Target, a bacterial DUF2442 domain-containing protein: MIIIDGICYADNFKKVLEVTSVSALDDYQLRVTFSTNEIKIFDFKPLLIYPAFVHLKDPVLFVNCYVDTDFGAVCWDENTDIATERLYQDGYAE

Starting binder, a nanobody: QVQLVESGGGLVQAGGSLRLSCAASGRTFIIYAMAWFRQAPGKEREFVAAVSYNGRTYYADSVKGRFTISRDNAKNTVFLQMNSLKPEDTAVYYCAASFSFRGIRDPANIDYWGQGTQVTVSS

The predicted pose of the binder on its target:
């Protein structure tokens, strides 16, 4: 940690990528806004086969996505979240 | 699809140290949460430590203060530094990956497993 003029910085000045808002769309799509102000659409359907996400096939559960403001990540419940970089890398511009 | 290959296991005296490595191949490593589990003979596979891509960690109570998990995203590698080893740490250690960090402590939520590496701690 480096302190310059009373402001704390990471040692190498890296910017942290975070999700700032998320909403579920039809057909298991997510609309995701990032800390860069970019908006991307992410197709979640292919992920529904994985053990971590198979319960999200229930659309009532899927639509209840939210942002964990402590970590800037998309979550659905106590045991379910997804890497912000995955949403960014594999999302496409709106 | 990702494949996980562990290395660095071996025989060590109690009080000693080992560093395990897990090399990931396939898709971009950064999208996975990574963990170590272990399984002693006759016991269930148990959680050891996990790390997210943004530095958040979990540790089992039995290893806190002795083990440190880390990742090198440029090299697609996760590490487990094991210090102050005890005979009860003897187990096959498995690298694990999940798309979800919150659920990673439950082996049922693991998407990919490595083959395992043996760690034996002599008294």
């Amino acid at each position: 940690m480096i302190i310059i003029d009373g402001i704390c910085y990471a040692d190498n000045f890296k910017k942290v990528l975070e999700v700032t808002s998320v909403s579920a769309l039809d057909d298991y799509q997510l609309r995701v806004t990032f800390s860069t102000n970019e908006i991307k659409i992410f197709d979640f359907k292919p992920l529904l086969i994985y053990p971590a996400f198979v319960h999200l096939k229930d659309p009532v559960l899927f639509v209840n996505c939210y942002v964990d403001t402590d970590f800037g990540a998309v979550c659905w419940d106590e045991n379910t979240d997804i890497a912000t970089e995955r949403l960014y890398q594999d999302g496409y511009a709106e | 699809q990702v494949q996980l290959v562990e290395s660095g296991g071996g025989l060590v005296q109690a009080g000693g140290s080992l560093r395990l490595s897990c090399a990931a191949s396939g898709r971009t490593f950064i999208i996975y949460a990574m963990a170590w589990f272990r399984q002693a003979p006759g016991k269930e596979r148990e959680f050891v430590a996990a790390v997210s891509y943004n530095g958040r960690t979990y540790y089992a109570d039995s290893v806190k203060g002795r083990f440190t998990i880390s990742r090198d995203n440029a090299k697609n590698t996760v590490f487990l530094q094991m210090n102050s080893l005890k005979p009860e740490d003897t187990a096959v250690y498995y690298c694990a990956a999940s798309f979800s960090f919150r659920g990673i402590r439950d082996p049922a939520n693991i998407d990919y497993w490595g083959q395992g590496t043996q760690v034996t701690v002599s008294s």

The site is mostly loops, flanked by strand and helix. The binder's CDR3 meets target Tyr50 and Phe53 and follows the stretch from Asp77 to Asp81. CDR2 touches target Phe71 and Ala83, while CDR1 faces helical Arg86 and Asp90. Numbering is sequential along each chain, not by an antibody scheme. All structures and binding effects are computed estimates that would need experimental confirmation.

## Design 1: F99L+P107A

With F99L+P107A, the nanobody is predicted to bind more strongly, and this becomes the current lead. In CDR3, Leu99 rests against target Tyr50 and Phe53 as phenylalanine did, and position 107 has no steady contact either way. Binder Asn109 reaches target Ala52, while binder Arg27 loses its salt bridge to Asp90. Neither substitution can be credited alone.

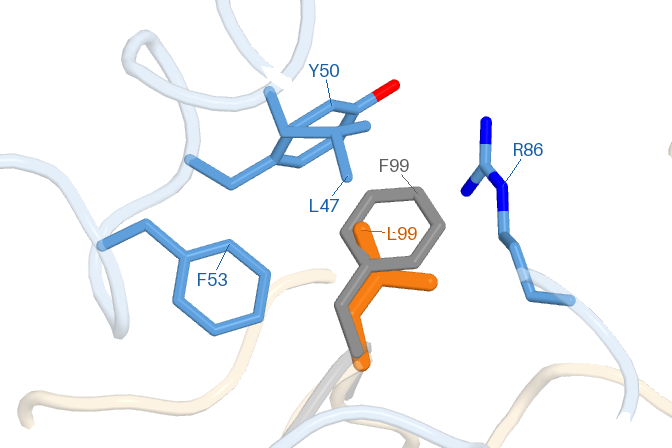
F99L beside target Leu47, Tyr50, Phe53 and Arg86, with the old side chain gray, the new one orange and target residues blue. Only one of the repeated predictions is pictured each time, with dashes for its possible hydrogen bonds; the description keeps to bonds found in a majority of the models.

## Design 2: F29D

The computed consequence of F29D is a gain, and it is carried forward. Neither side chain at this CDR1 position holds a steady contact, so the effect may be indirect. Binder Ile30 replaces Ile31 against target Arg86, and binder Tyr32 settles onto Ile82 and Ala83.

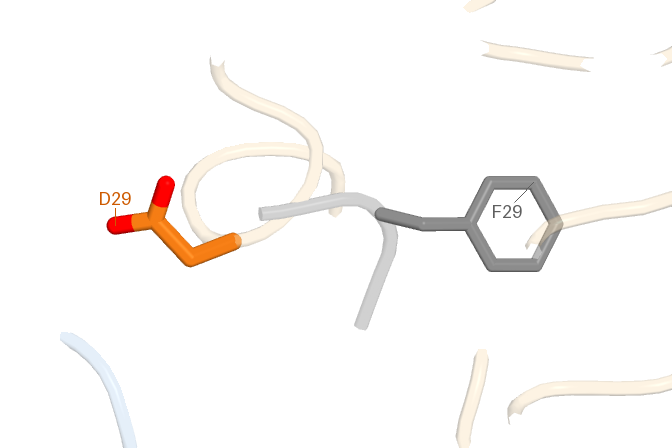
F29D, with the old binder laid onto the new pose and no target residue close enough to draw.

## Design 3: D106Y

Per the model, binding after D106Y moves neither up nor down. The new CDR3 tyrosine touches target Asn79, where aspartate had no lasting contact, but this apparently adds little. The lead stands.

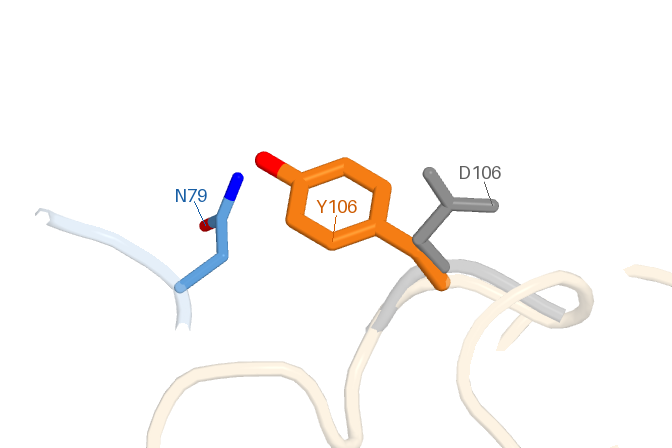
D106Y beside target Asn79.

## Design 4: G55D+Y112R

The predicted outcome for G55D+Y112R is a wash, and neither is kept. Position 55 in CDR2 stays off the target. In CDR3, Arg112 gives up tyrosine's hydrogen bond and packing with target Tyr50. Binder Asp111 loses its hydrogen bond to target Ala52, which binder Asn109 now touches. The contacts do not explain why these losses are tolerated.

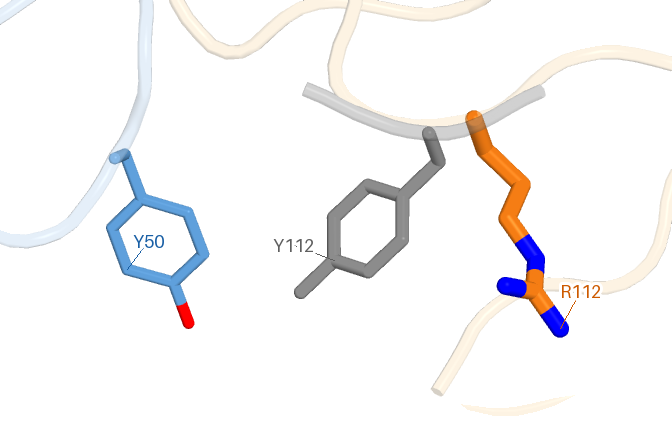
Y112R beside target Tyr50.

## Design 5: Y32N

If the lead takes Y32N, it is expected to bind just as strongly, so tyrosine stays. This CDR1 ring spans target Asp81, Ile82 and Ala83, whereas the smaller asparagine reaches only Ala83. A hydrogen bond gained between binder Ser100 and target Asn79 may help compensate.

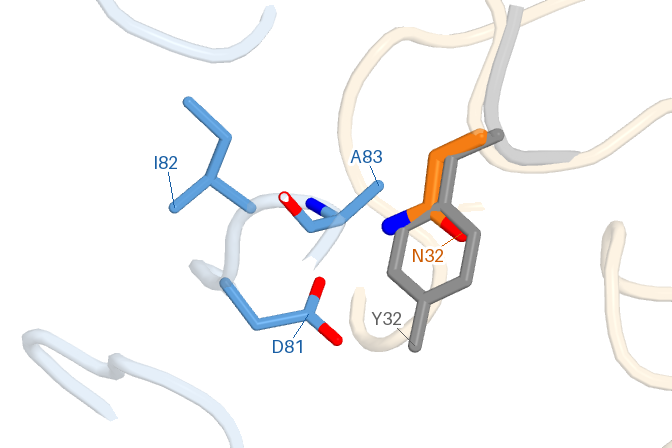
Y32N beside target Asp81, Ile82 and Ala83.

## Design 6: N54D

N54D makes no computed difference to complex formation and is set aside. Neither residue at this CDR2 position engages the target steadily. Neighboring Tyr53 loses its hydrogen bond to target Glu85, suggesting that bond is dispensable.

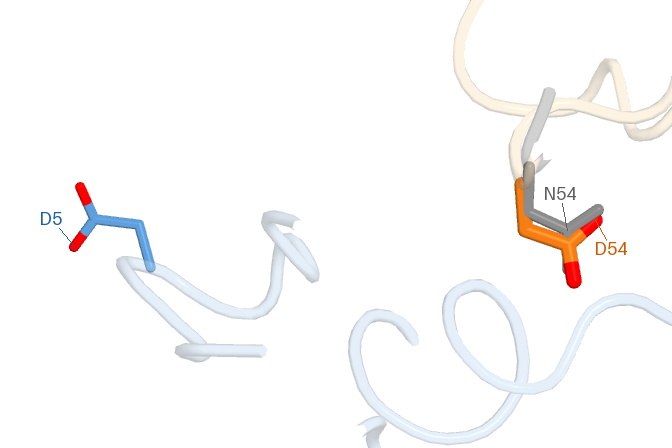
N54D near target Asp5.

## Design 7: R102S

Modelled binding after R102S moves downward, so arginine stays. From CDR3, Arg102 forms a salt bridge with target Asp68, hydrogen-bonds to Tyr66 and the Asp77 backbone, and lies along Cys75 and Glu78 through Asp81. Serine contacts only Asn79 and Asp81, probably lacking the reach and charge this acidic patch favors.

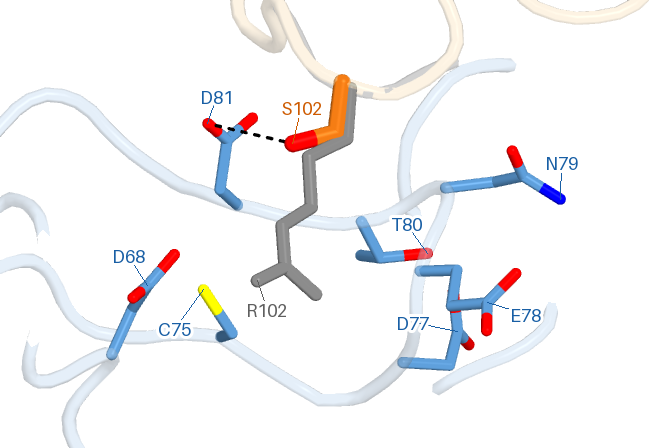
R102S among target Asp68, Cys75 and Asp77 through Asp81.

## Design 8: Y53R

Against the current lead, Y53R is a predicted draw and is not kept. The CDR2 tyrosine touches target Ala83 and Glu85 and hydrogen-bonds to the latter, while arginine meets Gly6 instead. The position appears tolerant.

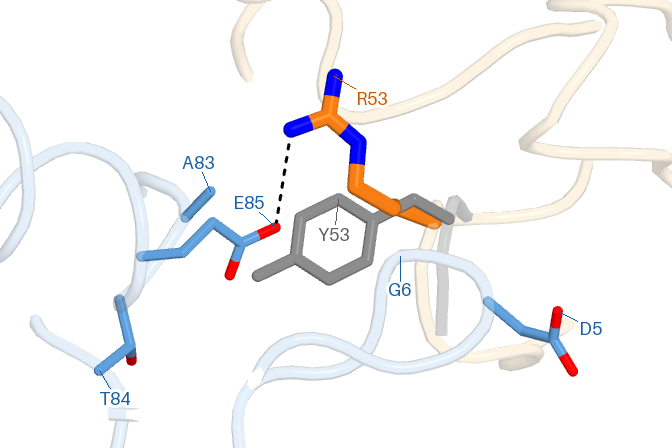
Y53R near target Asp5, Gly6, Ala83, Thr84 and Glu85.

## Design 9: Y53R+G103D

Given Y53R+G103D, the binder is predicted to bind far less strongly, and the pair is dropped. The model cannot place it reliably on the target. In the lead, CDR3 Gly103 shares a backbone hydrogen bond with target Asn79. Since Y53R alone is neutral, suspicion falls on G103D or the combination: aspartate may crowd this acidic loop or be repelled by it.

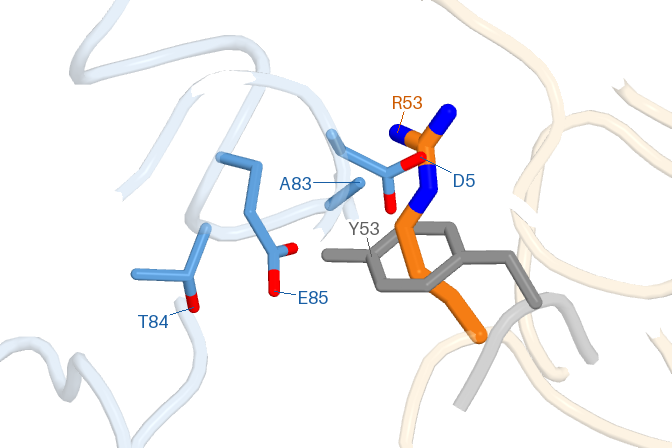
Y53R near target Asp5, Ala83, Thr84 and Glu85.

## Design 10: R27L+Y32N

R27L+Y32N has no clear consequence for computed binding, leaving the lead unchanged. In CDR1, Leu27 removes a positive charge near target Arg86 but finds no steady contact, and Asn32 again reaches only Ala83. As Y32N alone is also neutral, relieving that repulsion seems worth little.

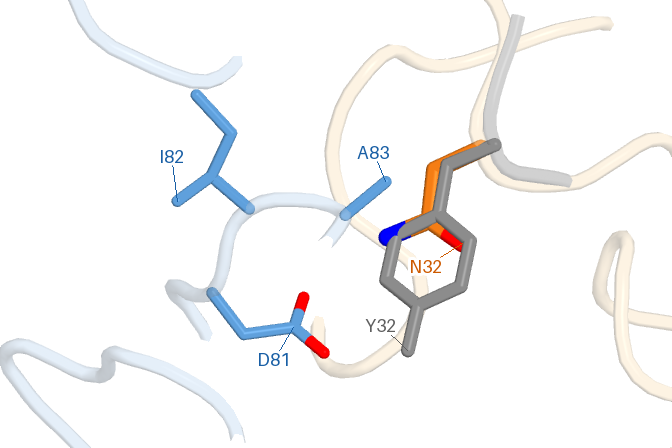
Y32N alongside target Asp81, Ile82 and Ala83.

## Design 11: L99F

Per the model, binding after L99F moves upward, and this reversion gives the new lead. Phe99 meets the same target Tyr50 and Phe53, perhaps fitting their rings better than leucine. Binder Asp29 now lies against target Arg86, with which it forms a salt bridge, though like-charged Asp90 is close. Binder Ile30 gains contact with target Glu85, while binder Tyr53 loses its hydrogen bond there.

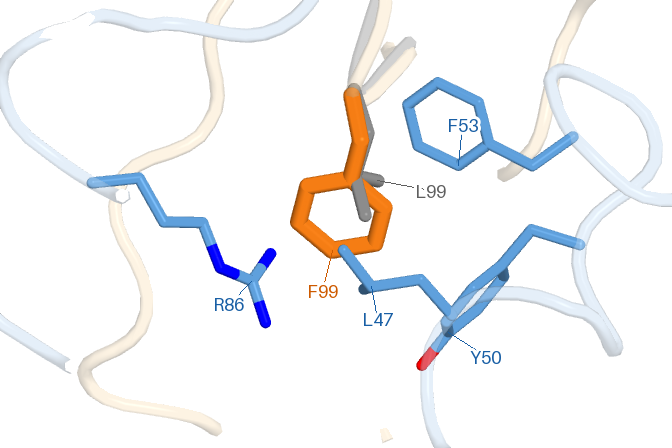
L99F beside target Leu47, Tyr50, Phe53 and Arg86.

## Design 12: I30D

The predicted outcome for I30D is a loss, so isoleucine stays. In CDR1, Ile30 covers target Glu85, Arg86 and Gln89. Aspartate forms a salt bridge with Arg86 but sits near Asp90, and binder Asp29 loses its own bridge. The substitution seems to sacrifice packing merely to exchange one ion pair for another.

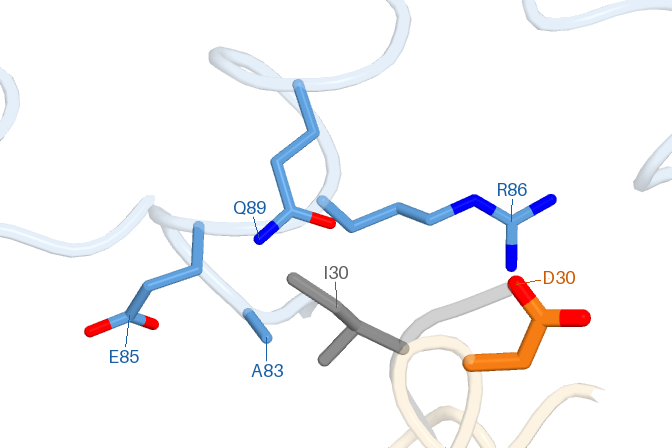
I30D beside target Ala83, Glu85, Arg86 and Gln89.

## Design 13: S100R

With S100R, the lead is expected to bind much less strongly, and serine is retained. In CDR3, Ser100 hydrogen-bonds to target Asp81 and the Asn79 backbone. Arginine keeps the Asn79 bond but loses those to Asp81, pressing against Ala52, Phe53 and Thr80. The pose shifts and binder Asp29 leaves target Arg86, suggesting too little room for a long side chain.

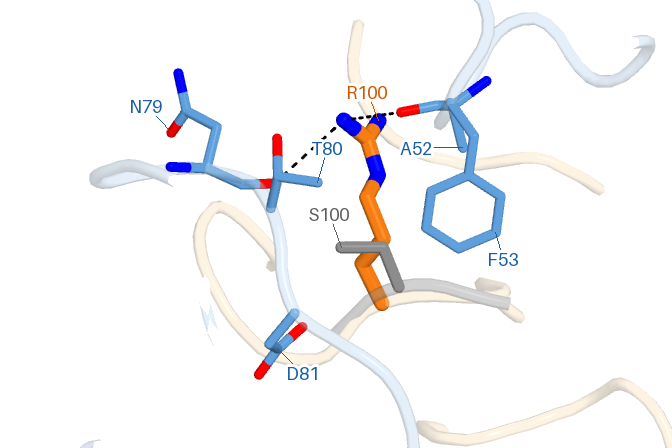
S100R among target Ala52, Phe53, Asn79, Thr80 and Asp81.

## Design 14: R27P

R27P brings no difference in modelled complex formation and is not adopted. Proline removes both arginine's hydrogen bond to target Tyr50 and its charge near Arg86, while binder Asn54 gains a hydrogen bond to Glu85. These effects may cancel, or each may be small.

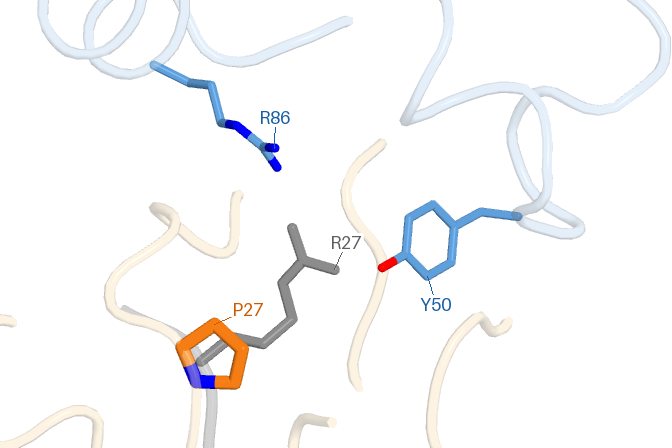
R27P near target Tyr50 and Arg86.

## Design 15: Y112N

Computed binding after Y112N falls sharply, so the lead stands. Asparagine loses the ring packing and hydrogen bond with target Tyr50, and CDR1 loses contacts with Glu85 and Arg86. Losing Tyr50 may not be the whole explanation, because G55D+Y112R also loses it without penalty in an earlier lead.

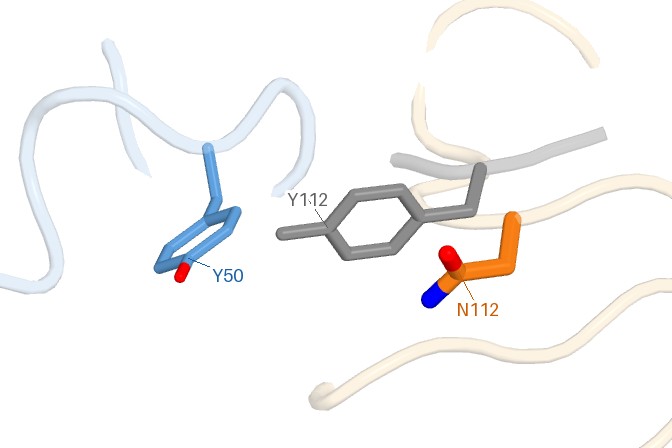
Y112N beside target Tyr50.

## Design 16: R56Y+D111E

Against the current lead, R56Y+D111E is a large predicted loss and is discarded. In CDR2, Tyr56 touches target Phe71 as arginine did. In CDR3, Glu111 keeps aspartate's contacts with target Tyr50 and Ala52 and adds Pro51. Binder Asp29 loses target Arg86, but the local contacts do not explain the drop, and neither substitution can be singled out.

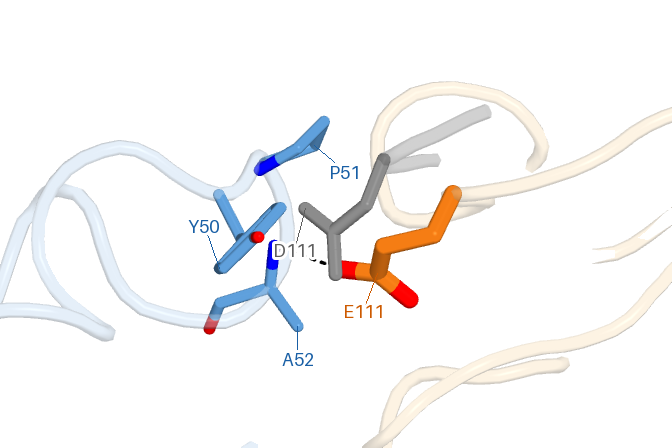
D111E beside target Tyr50, Pro51 and Ala52.

## Design 17: G103S+I110V

If CDR3 takes G103S+I110V, the binder is predicted to bind far less strongly, so neither is kept. Ser103 preserves the backbone bond to target Asn79, and Val110 only grazes Pro51, like isoleucine. CDR1 again loses contacts with target Glu85 and Arg86. The loop may need glycine's conformational freedom, though the two substitutions are not separated.

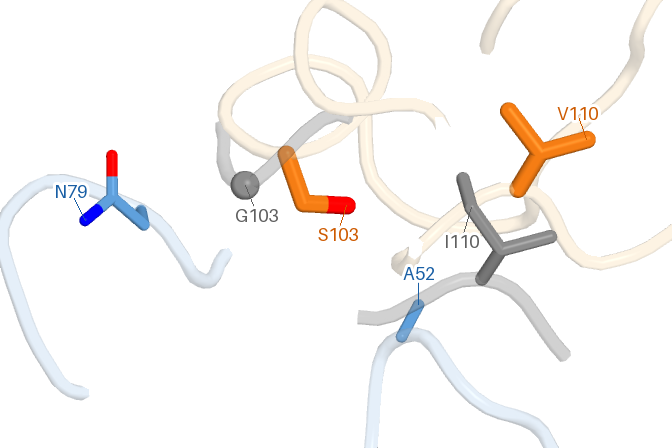
G103S+I110V near target Ala52 and Asn79.

## The best design and what the target favors

Design 11 is the best overall: QVQLVESGGGLVQAGGSLRLSCAASGRTDIIYAMAWFRQAPGKEREFVAAVSYNGRTYYADSVKGRFTISRDNAKNTVFLQMNSLKPEDTAVYYCAASFSFRGIRDAANIDYWGQGTQVTVSS

It carries F29D+P107A and is predicted to bind far more strongly than the start. P107A is never tested alone.

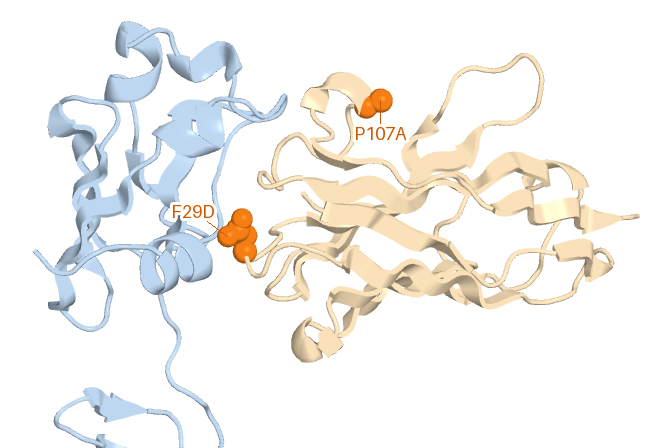
The whole final complex, with the target pale blue, the binder pale orange and the F29D and P107A side chains as orange spheres.

The predictions favor an interface carried by CDR3. Long, positive Arg102 reaches target Asp68, small, polar Ser100 bonds to Asp81, and aromatic Phe99 meets Tyr50 and Phe53. Binder Tyr112 and Gly103 are worth keeping, on less clear evidence. In CDR1, the model prefers aspartate at 29 and hydrophobic isoleucine at 30, facing the target helix around Arg86.

Binder positions 27, 32, 53, 54 and 106 tolerate the substitutions tried without gaining from them. The predictions argue against bulk at 100, a short side chain at 102, an acid at 30 and asparagine at 112, as well as R56Y+D111E and both pairs that replace Gly103.